# A helical minibinder against a Yersinia RHS domain

A cysteine lay among the strands of the target site, with leucines, glutamines and a tryptophan nearby. The target was an RHS domain-containing protein from Yersinia, possibly a single domain of it, and the binder was a helical minibinder of 81 residues.

Target sequence: MVVRQDSARIQRYRYDGDNRLVGAKGDGPKGLFEAQYHYDALGRRLSKSVSTRQERHETHFLWQGLRLLQSRTADSQQTYCYDPNEAYTPLACIERRYGEDQLYWYHTDLNGSPQEVTNKQGDMVWSGQYGVFGQVTRQTEAMWRNLSKPLGQFRQ

Starting binder: SERRRELADAYRDAVQQIIDVGRREPLSAREVARLIASLFRLWGFLADQDDERIESVPDDDPLRDVRREAEERLREYAASL

The two are predicted to dock like this:
């Protein structure tokens, strides 16, 4: 168990025997929180649950092989499609939110890294810049968090 | 088992989403076919390996019918244009 404390808050982290984060709890900016993470034997994250006094957010992940097929919350679902010729290069995401589906297209460089994401009309809804060390330096945070899930969980 | 049934349901849901989006946007039959094929690229990756494709699709596997159903839905979509 790892304990971390700043000047106002104490947070505790729990890891399993493979050093994967399985739990967190503490006193956060919105009061007390508790988070749980579950994995399968291959180390793929199956669920994430974060609870505060006001709300509980659960995300469930469905995998086919080593690629993320769907992520789902109470209010949203993302279905990920990959390039037929490059197994881990994202092609599209269909996001269902409040009963409506939105189609987003990934546009990637020669290495398969996304440079931008567009909607059906061709409007850019995300673009990214990469820093000297390969980190993303500019983005639309909410869309990036959902659209980047296939990349963040499978960069090997 | 339960995992394979869950996958079959997710694939059916994903195909239905593609069809619904295709009718609303609209998308061409080629675009819908590409999106459906991308789903079965994940599925076909497991099935298109030589020996594993032959051995991994028993008659009672809930995933066996999903590809056939998706191909039928694609044909219906194309015919409706």
């Amino acid at each position: 168990m790892v304990v971390r404390q700043d000047s106002a808050r104490i947070q505790r982290y729990r890891y399993d025997g493979d050093n994967r984060l399985v739990g967190a709890k503490g006193d956060g900016p919105k009061g007390l929180f508790e988070a749980q993470y579950h994995y399968d034997a291959l180390g793929r994250r199956l669920s994430k649950s974060v609870s505060t006094r006001q709300e509980r957010h659960e995300t469930h992940f469905l995998w086919q092989g080593l690629r993320l097929l769907q992520s789902r919350t109470a209010d949203s679902q993302q279905t990920y499609c990959y390039d037929p010729n490059e197994a881990y290069t994202p092609l599209a995401c269909i996001e269902r939110r409040y009963g409506e589906d939105q189609l987003y297209w990934y546009h990637t460089d020669l290495n398969g890294s996304p440079q931008e994401v567009t909607n059906k009309q061709g409007d850019m809804v995300w673009s990214g810049q990469y820093g000297v060390f390969g980190q993303v330096t500019r983005q639309t945070e909410a869309m990036w968090r959902n659209l980047s899930k296939p990349l963040g969980q499978f960069r090997q | 088992s339960e995992r394979r049934r869950e996958l079959a349901d997710a694939y059916r849901d994903a195909v239905q989403q593609i069809i619904d989006v295709g009718r609303r946007e609209p998308l061409s039959a080629r675009e819908v076919a590409r999106l459906i094929a991308s789903l079965f690229r994940l599925w076909g990756f497991l099935a298109d390996q030589d020996d594993e494709r032959i051995e991994s699709v028993p008659d009672d596997d809930p995933l066996r019918d999903v590809r056939r159903e998706a191909e039928e839905r694609l044909r219906e979509y194309a015919a409706s244009l």

All structures and outcomes were computed, not measured, with each effect judged by comparing predicted interfaces. Each mutant was built on the running best and compared with it.

## Helices 1 and 2 and the loop between them

For Leu7 to Ala, Glu25 to Arg and Pro26 to Arg, the predicted binding call was a large loss. Leu7 in helix 1 had rested against the target's Leu62, and Glu25 in the loop against its Lys120, while Pro26 had no steady partner. The mutant could not be placed reliably. Arginines near a lysine may have been repelled, but the shortened leucine was also suspect.

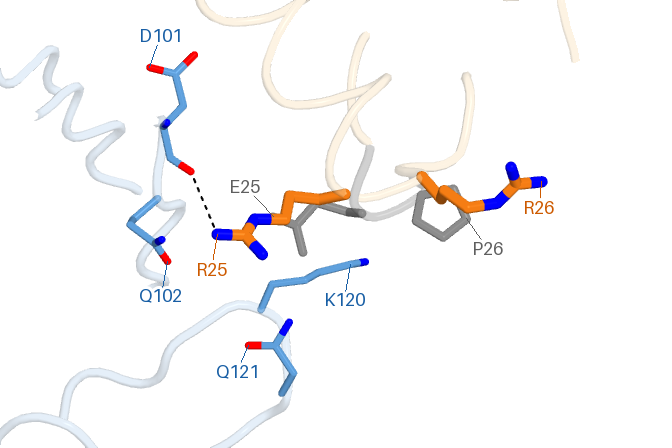
Glu25 to Arg and Pro26 to Arg near the target's Lys120 and Gln121, with old side chains in gray, new ones in orange and target residues in blue. Each close-up shows one of several predicted models, with close polar atoms joined by dashes; the description keeps to bonds found in a majority of the models.

With Glu31 to Asn applied, predicted binding was greatly enhanced. This helix 2 glutamate had made no lasting contact, whereas asparagine settled against the target's Trp105. A shorter, neutral side chain probably suited the aromatic ring better. The binder's Glu25 also gained a salt bridge to Lys120, though Asp13 lost one to the target's Arg96. This mutant became the running best.

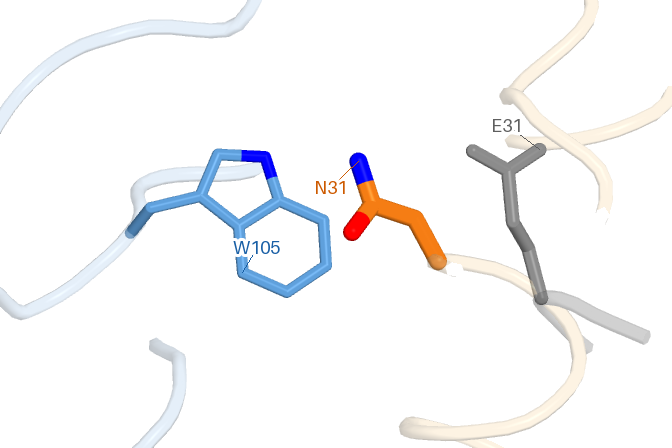
Glu31 to Asn beside the target's Trp105.

Arg24 to Tyr, Leu35 to Val and Asp50 to Tyr were examined, and modelled binding was sharply diminished. Leu35 had leaned on the target's Trp105, Arg24 had grazed its Glu100 and Asp101, and Asp50 had no regular partner. No dependable pose emerged. Valine may have been too short to reach the tryptophan.

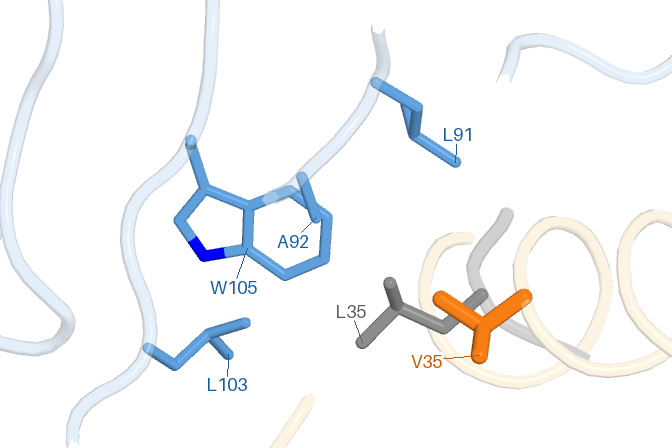
Leu35 to Val near the target's Leu91, Ala92, Leu103 and Trp105.

Provided Ile18 to Leu, Arg41 to Ser and Leu42 to Gln were present, the binder's hold was predicted to tighten. Leu18 kept the contact with the target's Ile94, while Ser41 only brushed its Arg67 and Pro84. Gln42 still touched the target's Leu69 and added hydrogen bonds to the backbone of Tyr80 and Tyr82, which leucine's side chain could not make. Those bonds plausibly helped, though no mutation was isolated. All three were carried forward.

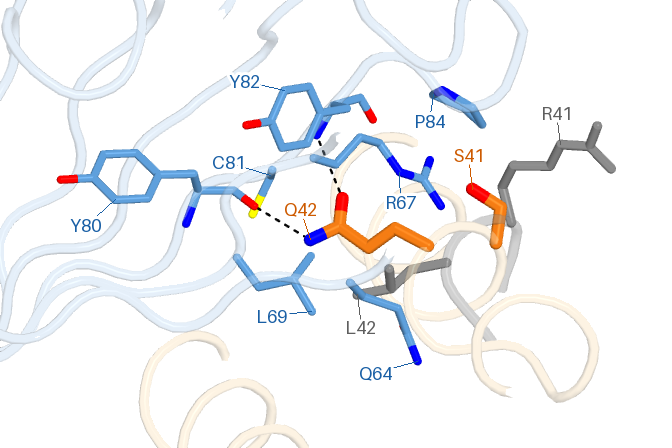
Leu42 to Gln and Arg41 to Ser near the target's Arg67, Leu69, Tyr80, Tyr82 and Pro84.

Owing to Asp20 to Lys and Val21 to Asp, the complex was expected to weaken greatly. Asp20 had formed a salt bridge with the target's Arg96, and Val21 had nestled among its Ile94, Asp101, Gln102 and Leu103. The mutant had no trustworthy placement. It likely set like charges together at both positions and pushed a carboxylate into a partly greasy patch.

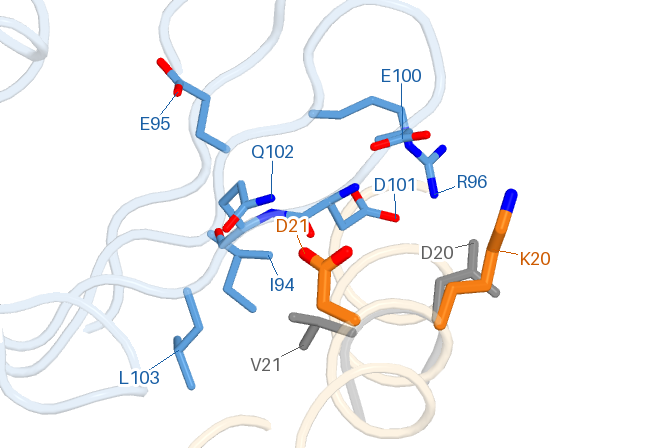
Val21 to Asp and Asp20 to Lys, laid onto the earlier design's pose near the target's Ile94, Arg96, Asp101 and Leu103.

For Glu6 to Pro, Ala14 to Met and Leu35 to Met, the computed call was a loss. Pro6 kept little of the contact with the target's Leu62, and proline may have strained helix 1. Met14 reached the target's Thr79, while Met35 traded its Leu103 for Ala92. The helix's hydrogen bonds to the target's Trp63, Gln70 and Gln77 disappeared.

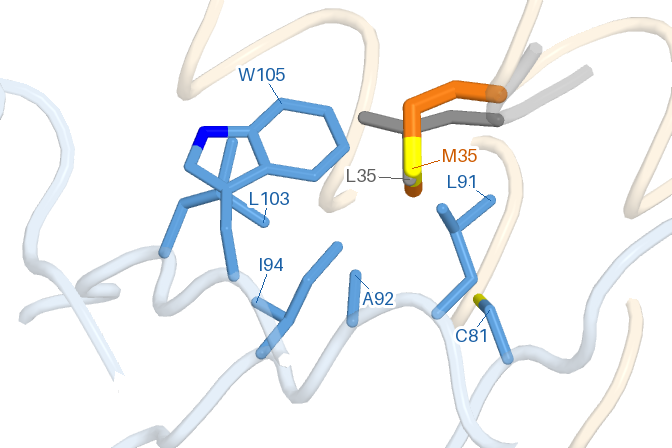
Leu35 to Met among the target's Cys81, Ala92, Leu103 and Trp105.

With Arg3 to Met applied, predicted binding was about maintained. The arginine had hydrogen-bonded to the backbone of the target's Trp63, and methionine found no stable partner. That bond near the start of helix 1 therefore seemed dispensable. The running best stood.

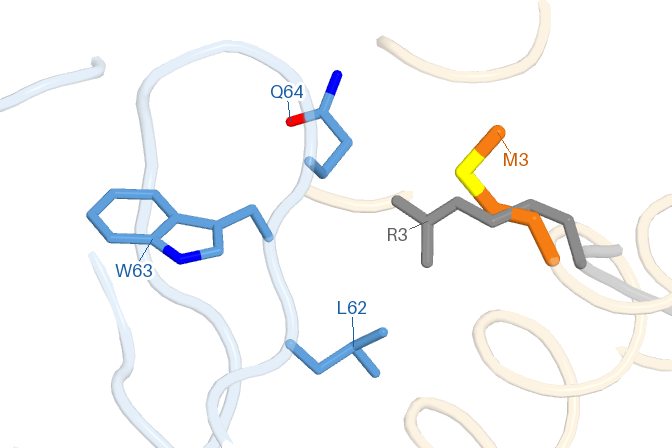
Arg3 to Met near the target's Leu62, Trp63 and Gln64.

Glu25 to Met and Leu39 to Tyr were examined, and modelled binding was essentially unaffected. Met25 gave up a salt bridge to the target's Lys120 and a hydrogen bond to its Gln121, but spread across Asp101, Gln102, Leu103 and Lys120. Tyr39 met the target's Cys81 more fully than leucine had. Added packing may have offset the lost polar bonds. Neither mutation was kept.

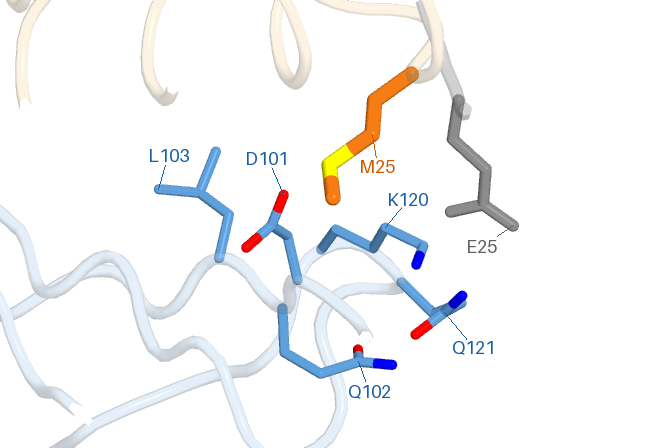
Glu25 to Met near the target's Asp101, Gln102, Leu103, Lys120 and Gln121.

## The central strands and their flanking loops

Provided Ala10 to Ser and Ser38 to Ala were present, the hold was predicted to tighten. Ser10 kept a backbone hydrogen bond to the target's Gln70 and added one through its hydroxyl. Ala38 lost serine's bond to the backbone of the target's Tyr82, touching that area only lightly. Nearby, the binder's Gln42 gained a backbone bond to the target's Gln64, and its Trp43 reached Thr79. The pair joined the running best.

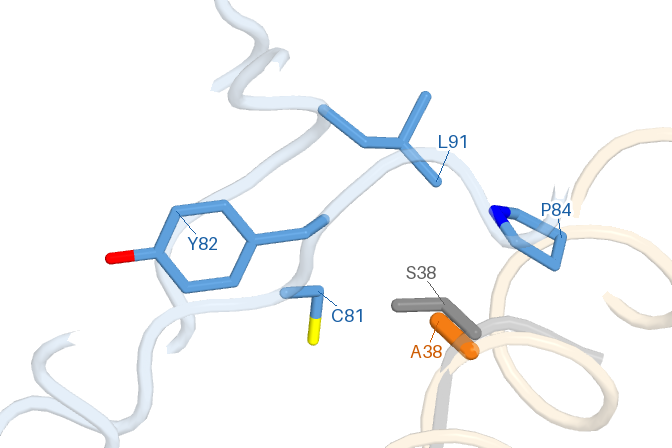
Ser38 to Ala near the target's Cys81, Tyr82, Pro84 and Leu91.

Owing to Val21 to Tyr and Leu35 to Val, the modelled complex weakened greatly. Val21 had fitted against the target's Ile94, Asp101 and Gln102, and Leu35 against its Cys81, Leu103 and Trp105. No convincing pose was found. Tyrosine may have crowded one patch while valine underfilled the other.

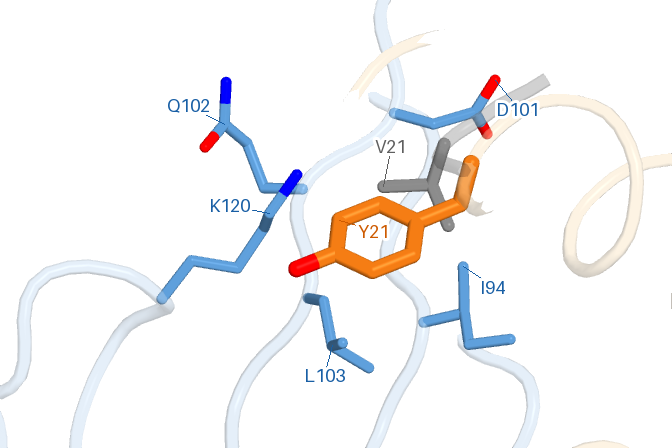
Val21 to Tyr, laid onto the earlier design's pose near the target's Ile94, Asp101, Gln102 and Leu103.

For Glu25 to Asp, Pro26 to Gly and Ile54 to Leu, the predicted call was a loss. The shorter Asp25 kept the salt bridge to the target's Lys120 but lost its Gln121. Positions 26 and 54 had no steady contacts before or after. Glycine may have loosened the loop, and the binder's Gln17 lost hydrogen bonds to the target's Thr79 and Ile94.

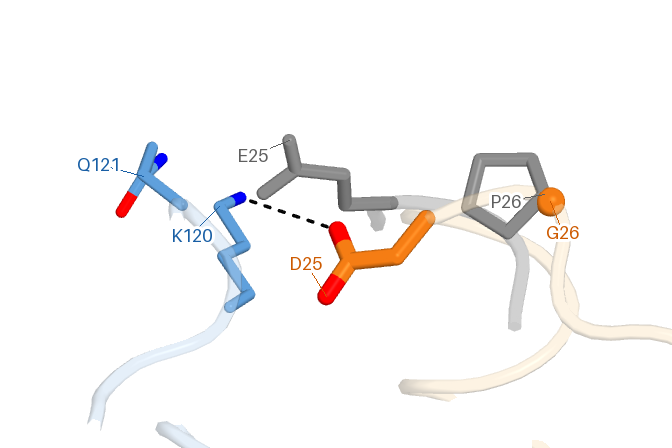
Glu25 to Asp and Pro26 to Gly near the target's Lys120 and Gln121.

With Ala37 to Glu and Leu74 to Lys applied, expected binding was greatly reduced. Ala37 had sat against the target's Pro84, a contact glutamate did not keep. The binder shifted, and its Gln17 lost bonds to the target's Gln77 and Thr79. Position 74 in helix 4 had no steady target contact, so lysine might have acted by disturbing the binder's fold.

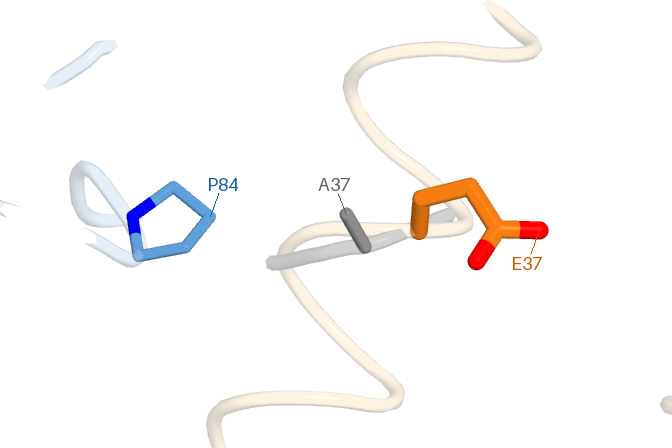
Ala37 to Glu beside the target's Pro84.

Glu25 to Phe, Arg34 to Val and Leu35 to Met were examined, and computed binding was severely diminished. Phe25 left the target's Lys120 and Gln121 for Gly122, and Val34 left its Leu91 for Pro84. Met35 retained Trp105 but lost Cys81 and Leu103. Thinner coverage of this hydrophobic patch may have added to the cost of the missing polar bonds.

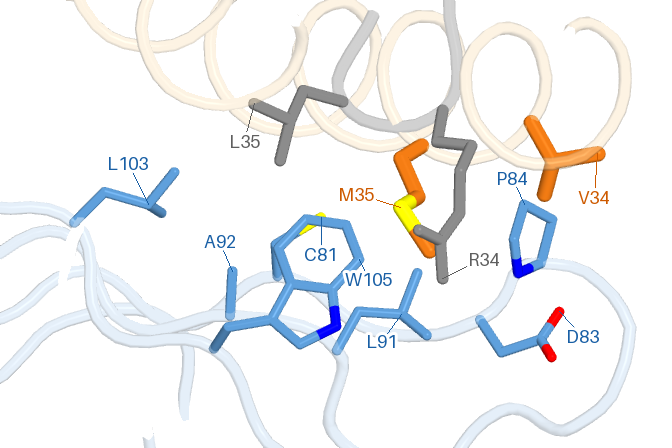
Leu35 to Met and Arg34 to Val near the target's Cys81, Pro84, Leu91, Leu103 and Trp105.

Provided Leu7 to Lys, Leu18 to Phe and Leu39 to Ala were present, the hold was predicted to loosen greatly. Lys7 still touched the target's Leu62 but brought a positive charge near its Arg44. Phe18 scarcely reached the target's Ile94, and Ala39 lost a faint contact with its Cys81. The pose moved, perhaps through both repulsion and poorer fit.

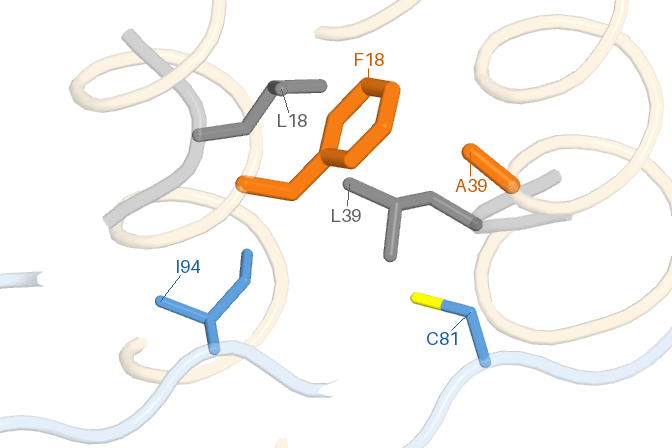
Leu18 to Phe and Leu39 to Ala near the target's Ile94 and Cys81.

## Helix 1 along the glutamines

Owing to Ser10 to Ala and Asp51 to Arg, the predicted complex weakened. Ala10 lost serine's hydrogen bonding to the target's Gln70 and only skimmed it and Leu62. Position 51 had no steady partner in either form, so the missing hydroxyl was the likelier cause.

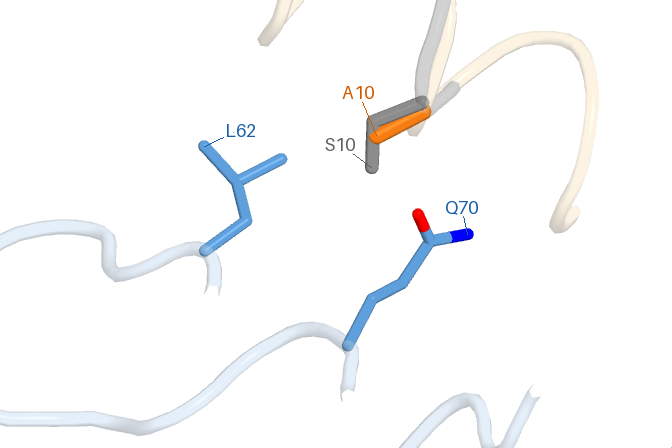
Ser10 to Ala near the target's Leu62 and Gln70.

For Ser10 to Thr and Trp43 to Thr, the modelled call was a large loss. Thr10 pressed against the target's Leu62, Leu69 and Gln70 without serine's hydrogen bonds. Trp43 had covered the target's Leu69, Gln70 and Thr79, and threonine held none of them. The binder's Gln17 also lost its hydrogen bonds. Removing the broad ring probably mattered, though the mutations were not separated.

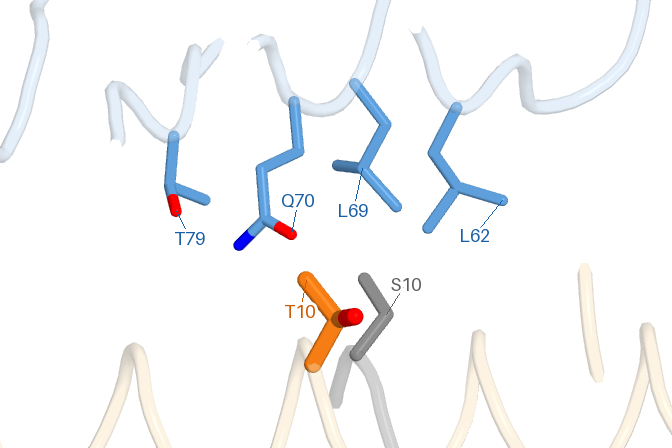
Ser10 to Thr near the target's Leu62, Leu69, Gln70 and Thr79.

With Glu6 to Trp, Ser10 to Leu and Ala47 to His applied, predicted binding was reduced. Trp6 spread over the target's His60, Phe61, Leu62 and Arg72 and hydrogen-bonded to Gln70. Leu10 replaced serine's bonds with wider packing, and His47 lost a slight touch on the target's Gln64. The bulk may have unsettled helix 1, since the binder's Gln17 and Leu18 both lost the target's Ile94.

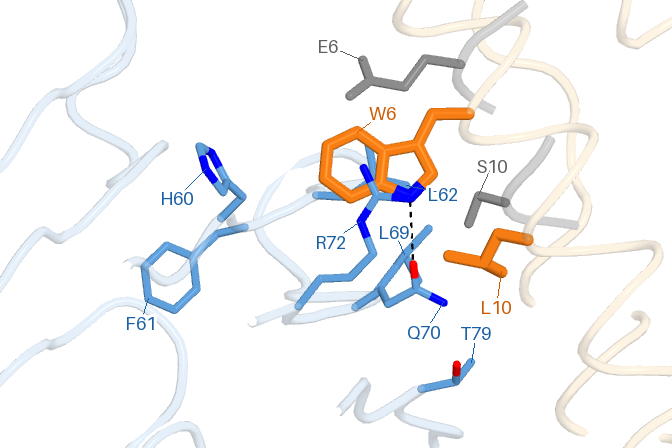
Glu6 to Trp and Ser10 to Leu near the target's His60, Phe61, Leu62, Gln70 and Arg72.

Gln17 to Phe, Arg24 to Lys and Leu27 to Phe were examined, and expected binding was diminished. Gln17 had hydrogen-bonded to the target's Gln77, Thr79 and Ile94 backbone. Phenylalanine could not, and lay against Ile94, Asp101, Gln102 and Leu103 in a shifted pose. Lys24 lost a salt bridge to the target's Glu100, and Phe27 lost touch with its Leu103. The new packing apparently did not repay these losses.

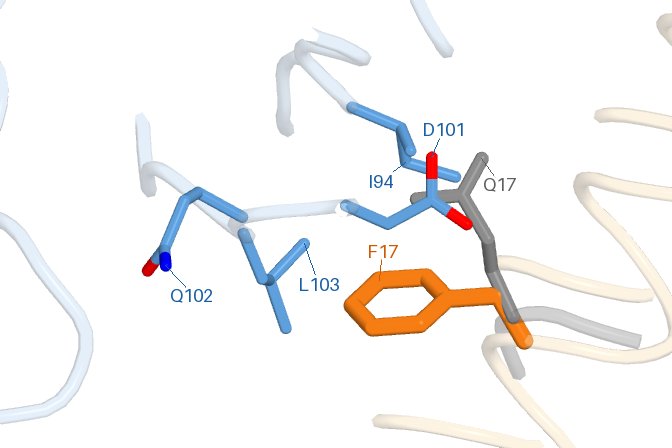
Gln17 to Phe near the target's Ile94, Asp101, Gln102 and Leu103, with the old binder laid onto the new pose.

## The whole interface

The best design carried Ala10 to Ser, Ile18 to Leu, Glu31 to Asn, Ser38 to Ala, Arg41 to Ser and Leu42 to Gln. Its interface was confidently modelled, and its predicted binding was far better than that of the starting binder.

Final binder: SERRRELADSYRDAVQQLIDVGRREPLSARNVARLIAALFSQWGFLADQDDERIESVPDDDPLRDVRREAEERLREYAASL

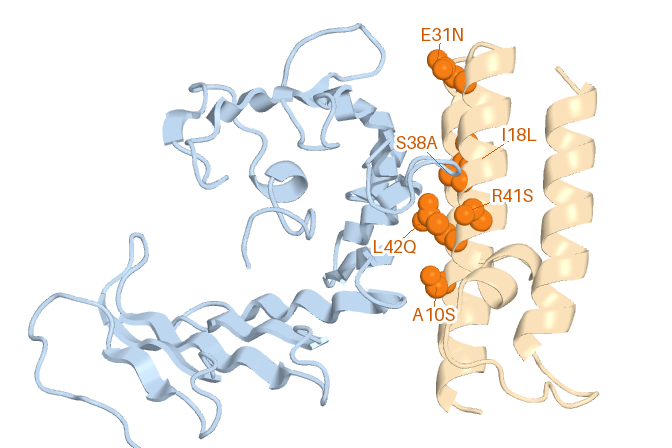
The whole final complex, with the target in pale blue, the binder in pale orange and side chains that differ from the start as orange spheres.

The predictions favored neutral polar side chains at several binder positions: Ser10 facing the target's Gln70, Gln17 reaching Gln77, Thr79 and the Ile94 backbone, Gln42 bonding to the backbone of Tyr80 and Tyr82, and Asn31 against Trp105. Only the benefit of Asn31 was isolated, so the others rested on mutations made together.

Around these, the models favored closely fitting nonpolar groups: Leu7 on the target's Leu62, Leu18 and Val21 at Ile94, Leu35 across Cys81, Leu103 and Trp105, Ala37 at Pro84, and Trp43 over Leu69 and Thr79. The binder's Asp20, Arg24 and Glu25 paired with the target's Arg96, Glu100 and Lys120, although Met25 was tolerated alongside Tyr39. The predictions argued against extra bulk at binder positions 10, 17, 18 and 21, smaller side chains at 35 and 43, new charges on the nonpolar contacts, and positive groups facing the target's Arg44, Arg96 or Lys120.